The target was a LexA family protein from Kiloniella laminariae.

Target sequence: MFSFISDPKKTRPLFASVSAGFPSPAADHMECALDLNDYLIERPAASFFVRVSGHSMTDAGIYDGDILVVDRSIKPAHKQIVLAVIEGDFTVKYLMEENNCWALVPAHKDYEPIKLTHRTDCQIWGTAVGVIRRLLP

Starting binder sequence: HKRKLNMAIETEYFKDENGELKATVLFEMSLEGDPEGTVIPELPPFKPDDEEMIAFAEEMIKMFKEVYEIRKKKLEAQ

Structure prediction before any mutation:
């Protein structure tokens, strides 16, 4: 079960910037307290989490075991990363369009694009809006 | 041996850090012997009486079951 921390007492400050040069107090650059649910989930009644399996998106910084935040309320568009279903198989890819020809394009050279033009067996489940990765197993 | 396609949809209840009762819905679809074929969507936590989230969960359940049936038919045709 996944649960994002929503306890206001546990939120952390989000700093607006960190720059080289003279140091400044961190409080001078704070934007707001960070709540990961608020940061990652704009529309809870249209959003869900899914674990990534495989390696087809590593050049986009999405790795096996990552958690994607997927939002179904966003109209799929060119260059977005989407969760799609093809012949009952879930896949995460770039959605790419050129001259009204749509394709699911991997971010990895060893995988092949999947053309969507005239296919009836593809469903876009939503747009990936965030990636969560634990660095300790 | 015929590999088995499994599907499960579970609602979990828990108390959050403020002591409030929350629910989530977990969706699993897995093919025996294929860890890369496992899919585990999960809804964000919600109040059990949140009508908008309940409707969303019902939509997701319907969609997920449709995917399972497609995948099952594909495996049966092989």
């Amino acid at each position: 079960m996944f649960s994002f921390i929503s306890d206001p007492k546990k939120t952390r400050p989000l700093f607006a910037s960190v720059s080289a040069g003279f140091p400044s107090p961190a409080a001078d650059h704070m934007e707001c307290a960070l709540d990961l649910n608020d940061y990652l989930i704009e529309r809870p009644a249209a959003s869900f989490f899914v674990r990534v399996s495989g390696h087809s998106m590593t050049d986009a910084g999405i790795y096996d075991g990552d958690i994607l935040v997927v939002d179904r309320s966003i109209k799929p568009a060119h260059k977005q990363i989407v969760l799609a279903v093809i012949e009952g198989d879930f896949t995460v890819k770039y959605l790419m369009e050129e001259n009204n020809c749509w394709a699911l394009v991997p971010a990895h050279k060893d995988y092949e694009p999947i053309k969507l033009t005239h296919r009836t067996d593809c469903q876009i489940w939503g747009t990936a809006v965030g990636v969560i990765r634990r660095l300790l197993p | 041996h015929k590999r088995k396609l499994n599907m499960a949809i579970e609602t979990e209840y828990f108390k959050d850090e403020n002591g409030e009762l929350k629910a989530t819905v977990l969706f699993e679809m897995s093919l025996e012997g294929d860890p890369e074929g496992t899919v585990i969507p999960e809804l964000p936590p919600f109040k059990p009486d949140d009508e908008e989230m309940i409707a969303f969960a019902e939509e997701m359940i319907k969609m997920f079951k449709e995917v399972y049936e497609i995948r099952k038919k594909k495996l049966e045709a092989q």

All structures and binding effects here came from computation, not from measurement.

## Round 1: L26F + R71E + K74N

Predicted affinity fell sharply with L26F + R71E + K74N. In the binder's helix, R71 had formed a salt bridge with target D89, and K74 with target E87 and D89. E71 put a negative charge beside D89 instead, and N74 only grazed E87, while strand position 26 stayed off the interface. Lost charge complementarity was the likely cause, though no substitution was tested alone.

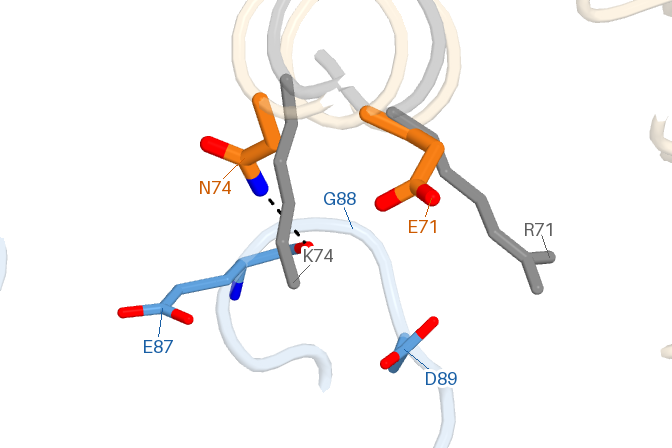
R71E and K74N near target E87, G88 and D89, with old side chains gray, new ones orange and target residues blue. Throughout, dashed lines are the polar contacts of just the one model drawn; the text follows the consensus of the predictions, so the two can differ.

## Round 2: E59A

The calculation strongly disfavored E59A. The helix glutamate had paired with target R72, whereas alanine made no lasting contact, suggesting that a side chain able to reach R72 mattered. A new salt bridge from binder E17 to target K10 did not compensate.

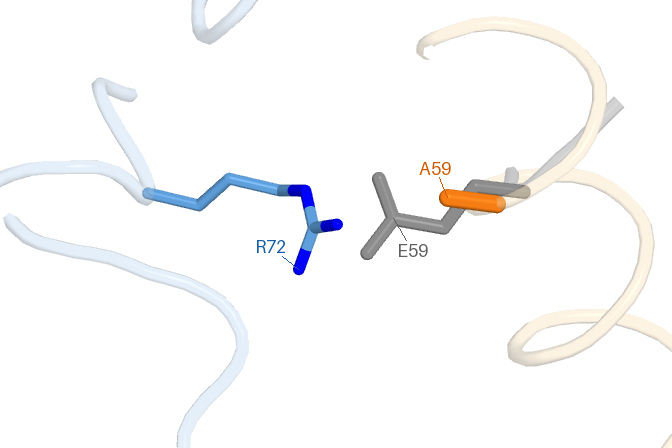
E59A beside target R72.

## Round 3: M60S

M60S was predicted to be deleterious. The helix methionine had rested against target F48 and W125. Serine reached neither, and binder P41 also lost contact with F48. A small polar side chain probably left this aromatic patch poorly covered.

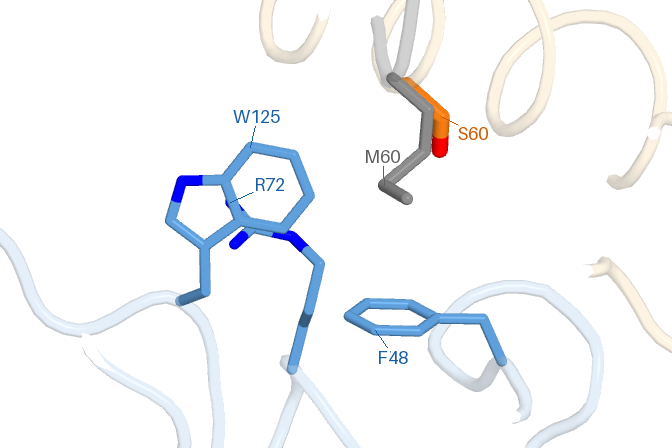
M60S with target F48, R72 and W125.

## Round 4: E42N

E42N lowered predicted affinity. This residue, in the binder's third strand, kept its backbone hydrogen bond to target F49, and asparagine added packing against that residue. The contacts did not explain the decline.

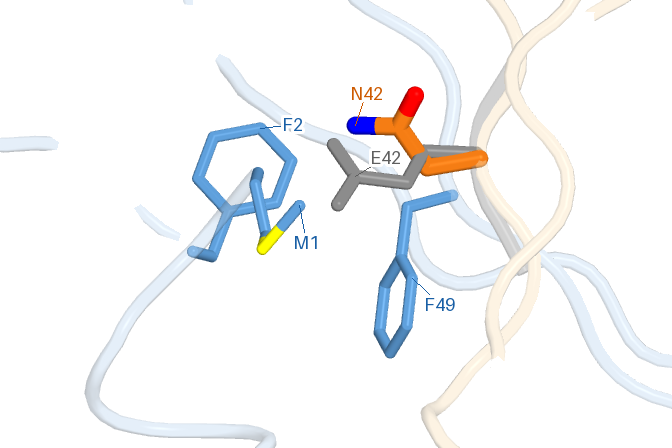
E42N with target M1, F2 and F49.

## Round 5: F56H

F56H was favored by the calculation and became the reference. The helix phenylalanine had packed against target A45, A46, S47 and R72. Histidine retained most of that packing and added hydrogen bonds to R72 and the backbone of A45 and S47, plausibly suiting these exposed polar groups. The pose also shifted, with binder E59 now lying against R72 without a salt bridge, so the source of the gain was uncertain.

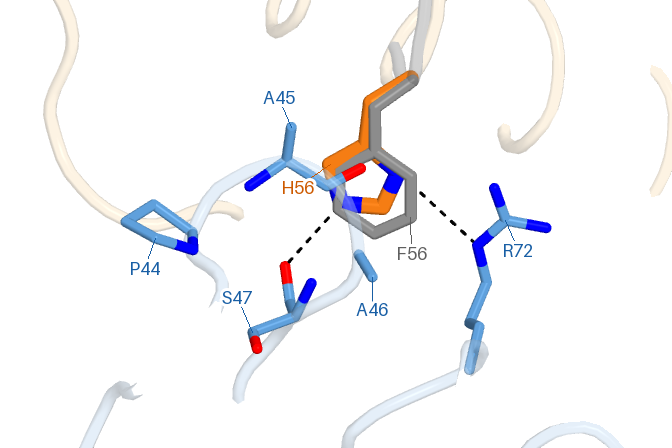
F56H with target A45, A46, S47 and R72, the old binder overlaid on the new pose.

## Round 6: M60Y

Predicted affinity dropped steeply with M60Y. Methionine had fitted against target F48, R72 and W125, but the tyrosine variant could not be placed reliably on the target. Together with M60S, this suggested that the site needed nonpolar bulk in a flexible form.

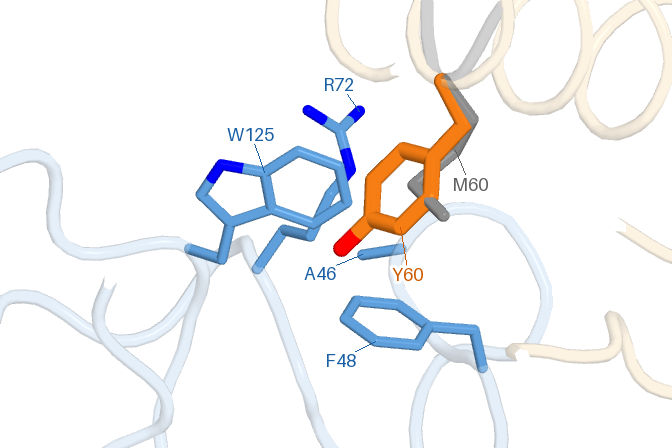
M60Y with target F48, R72 and W125, the variant overlaid on the earlier design's pose.

## Round 7: I40E

Predicted affinity rose with I40E, which joined F56H in the reference. Both side chains at this third-strand position only brushed target F49 and V50. The pose moved and binder R71 lost its salt bridge to target D89, so the contacts offered no clear reason for the gain.

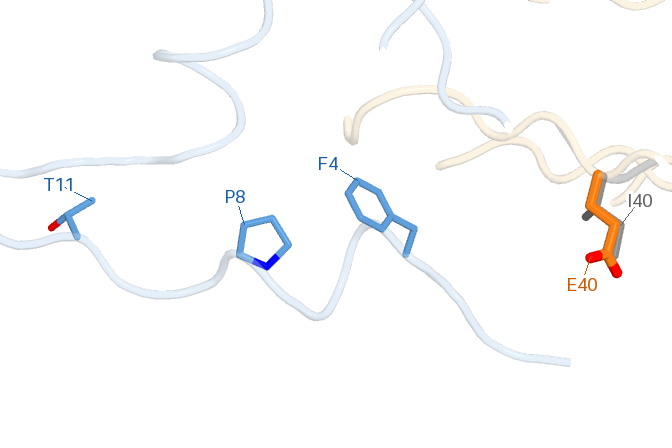
I40E with target F4, P8 and T11.

## Round 8: G37K + P41I + K73R

G37K + P41I + K73R was predicted to be beneficial, and all three were carried forward. In a binder loop, K37 formed a salt bridge with target D89, where glycine had made no stable contact. In the third strand, P41 had touched only target F48, whereas isoleucine also reached V50 and W125. Helix position 73 remained off the interface.

As the pose shifted, binder E40 gained a backbone hydrogen bond, packing and a salt bridge with target R51. Replacing proline, which lacks a backbone NH, may have eased strand pairing, but the individual contributions could not be separated.

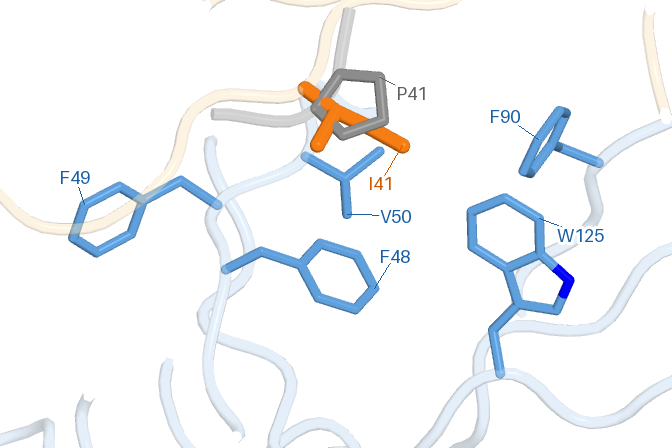
P41I with target F48, V50 and W125.

## Round 9: V67F

V67F was predicted to be neutral, and the reference stood. The helix valine had contacted target V85, G88, F90 and W125, and phenylalanine kept all but G88. In the shifted pose, binder I41 gained contact with F90 while binder F64 lost it. The larger ring seemed to redistribute packing without improving it.

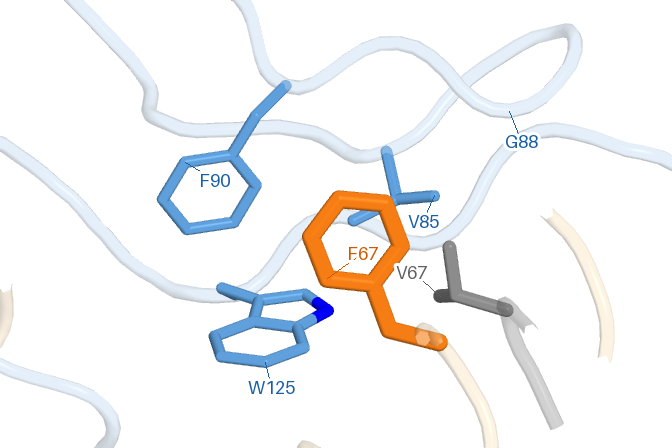
V67F with target V85, G88, F90 and W125.

## Round 10: E42W

Predicted affinity hardly moved with E42W, which was not kept. Tryptophan preserved the backbone hydrogen bond and packing with target F49 and also reached target I67. The added nonpolar contact brought no evident benefit.

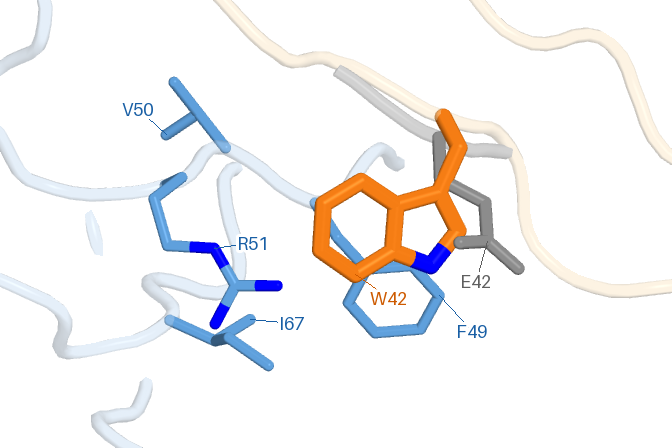
E42W with target F49 and I67.

## Round 11: P35E + E40I + F64N

The calculation disfavored P35E + E40I + F64N. Binder I40 kept the backbone hydrogen bond to target R51 but lost the salt bridge and packing. In the helix, F64 had contacted target F90 and W125, while N64 touched only W125. Loop position 35 lost a marginal contact with target S53. Either the missing charge pair or the reduced aromatic packing could have been responsible.

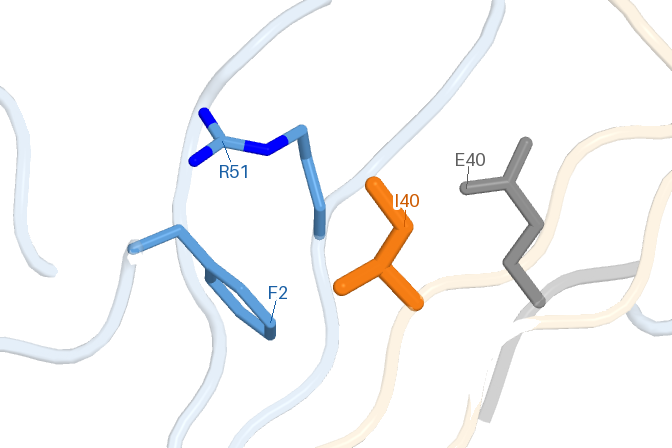
E40I with target F2 and R51.

## Round 12: E36I + K37L + E40D

E36I + K37L + E40D was predicted to be strongly deleterious. Binder L37 traded the salt bridge with target D89 for packing on target F90, and position 36 lost its faint contact with target S53. D40 kept the negative charge but, one methylene shorter, lost both the salt bridge and the backbone hydrogen bond to target R51. The pose shifted, and binder I41 left target W125. Losing two charge pairs probably contributed, though neither loss was isolated.

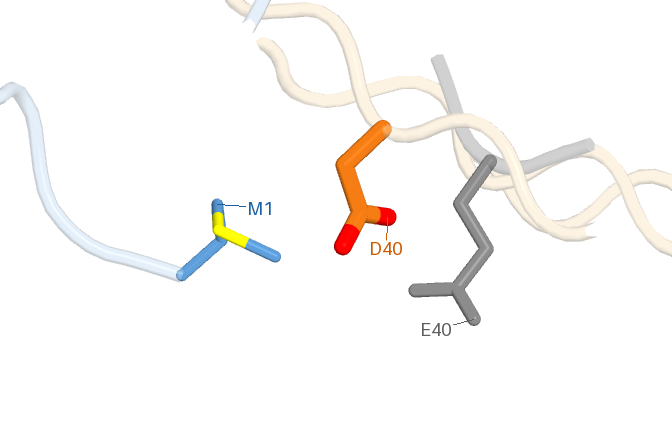
E40D with target M1, the old binder overlaid on the new pose.

## Round 13: E42V

The calculation was indifferent to E42V, and glutamate stayed. Valine gave up packing on target F49 but held the backbone hydrogen bond. With E42W, this suggested a position that worked mainly through its backbone, although the earlier penalty for asparagine remained unexplained.

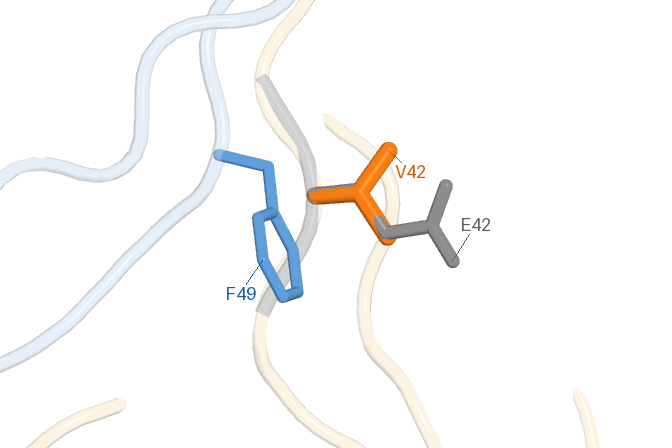
E42V beside target F49.

## Round 14: M63L

M63L left predicted affinity about level and was not adopted. Leucine lay against target W125 as methionine had, so either nonpolar side chain appeared adequate at this helix position. Binder H56 lost its contacts with target R72 at no apparent cost.

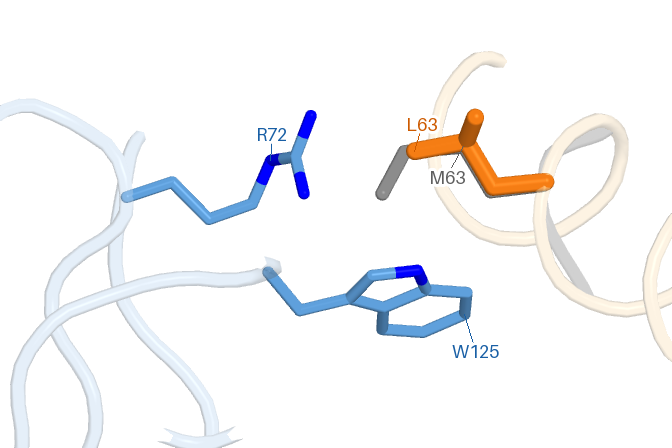
M63L with target R72 and W125.

## Round 15: H56F

The reversion H56F was predicted to be neutral, so histidine remained. Phenylalanine gave up the hydrogen bonds to target A45, S47 and R72 but packed against all three and A46. The pose shifted, restoring the salt bridge from binder E59 to R72. These exchanges may have balanced, and histidine's earlier advantage seemed to depend on the rest of the binder.

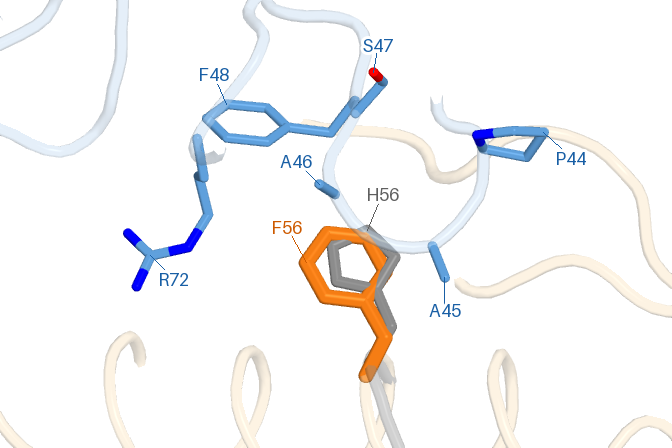
H56F with target A45, A46, S47 and R72.

## Round 16: E52D

E52D made little difference to predicted affinity and was set aside. Both acidic side chains only skimmed target A45, consistent with a peripheral helix position.

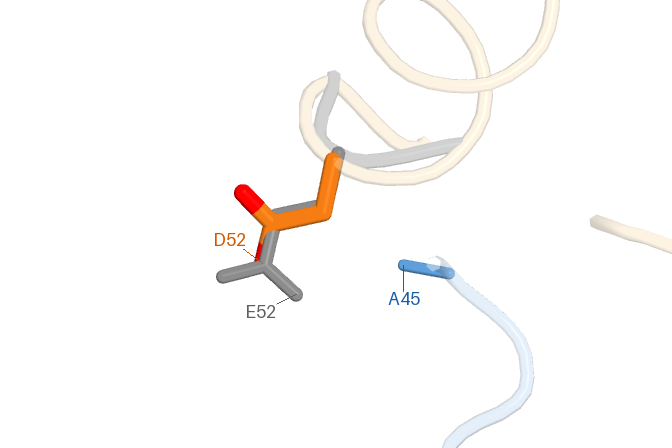
E52D beside target A45.

## Round 17: K74Q

Predicted affinity was essentially unchanged by K74Q, and lysine was retained. Glutamine made the same packing contact and hydrogen bond to the backbone of target E87. Binder K74 no longer formed salt bridges in this reference, which may explain why its charge was dispensable.

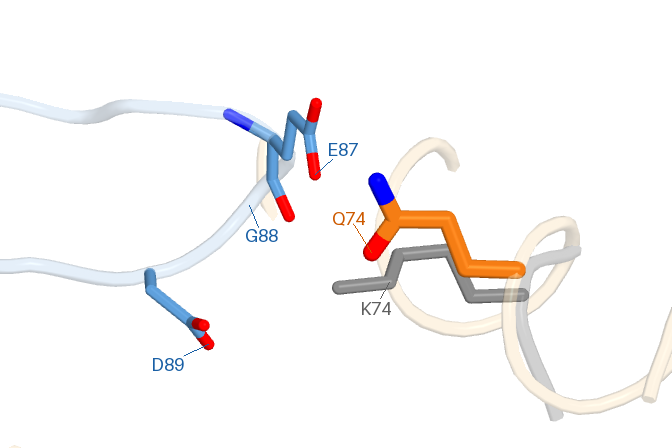
K74Q with target E87, G88 and D89.

## What the predictions favor

The best design came from round 8 and carried G37K + I40E + P41I + F56H + K73R. Its modelled interface was confident, and its predicted affinity was far above that of the starting binder.

Final binder sequence: HKRKLNMAIETEYFKDENGELKATVLFEMSLEGDPEKTVEIELPPFKPDDEEMIAHAEEMIKMFKEVYEIRKRKLEAQ

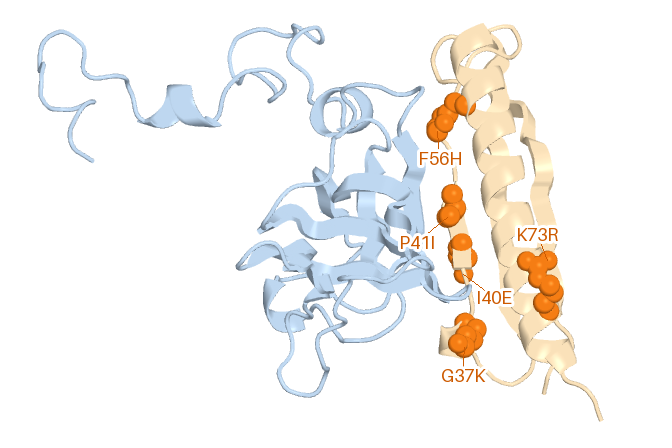
The whole final complex, with the target pale blue, the binder pale orange and side chains that differ from the start as orange spheres.

The predictions favored a strand and a helix jointly covering the target's nonpolar patch of F48, V50, V85, F90 and W125. Binder V39, I41, M60, M63, F64 and V67 supplied that cover. Position 60 was demanding, with methionine preferred over both serine and tyrosine, whereas 63 accepted leucine and 67 phenylalanine. Binder P44 and M53 extended the packing toward target S47 and A45, respectively.

Along the strand, binder positions 40 and 42 paired with the backbone of target R51 and F49. The favored design had glutamate at 40, long enough to reach R51, and lysine at 37, opposite target D89, although the evidence for these pairs came from combined substitutions. Position 42 tolerated glutamate, valine or tryptophan.

Near target R72, the calculation favored keeping binder E59, with histidine or phenylalanine at 56. At the target's E87–D89 turn, binder R71 and K74 donated hydrogen bonds to the backbone, and glutamine also served at 74.

The predictions argued against alanine at binder position 59, serine or tyrosine at 60, and asparagine at 42. More tentatively, they also argued against an acidic residue facing target D89, removing the charge pairs at binder positions 37 and 40, or a small polar residue at 64.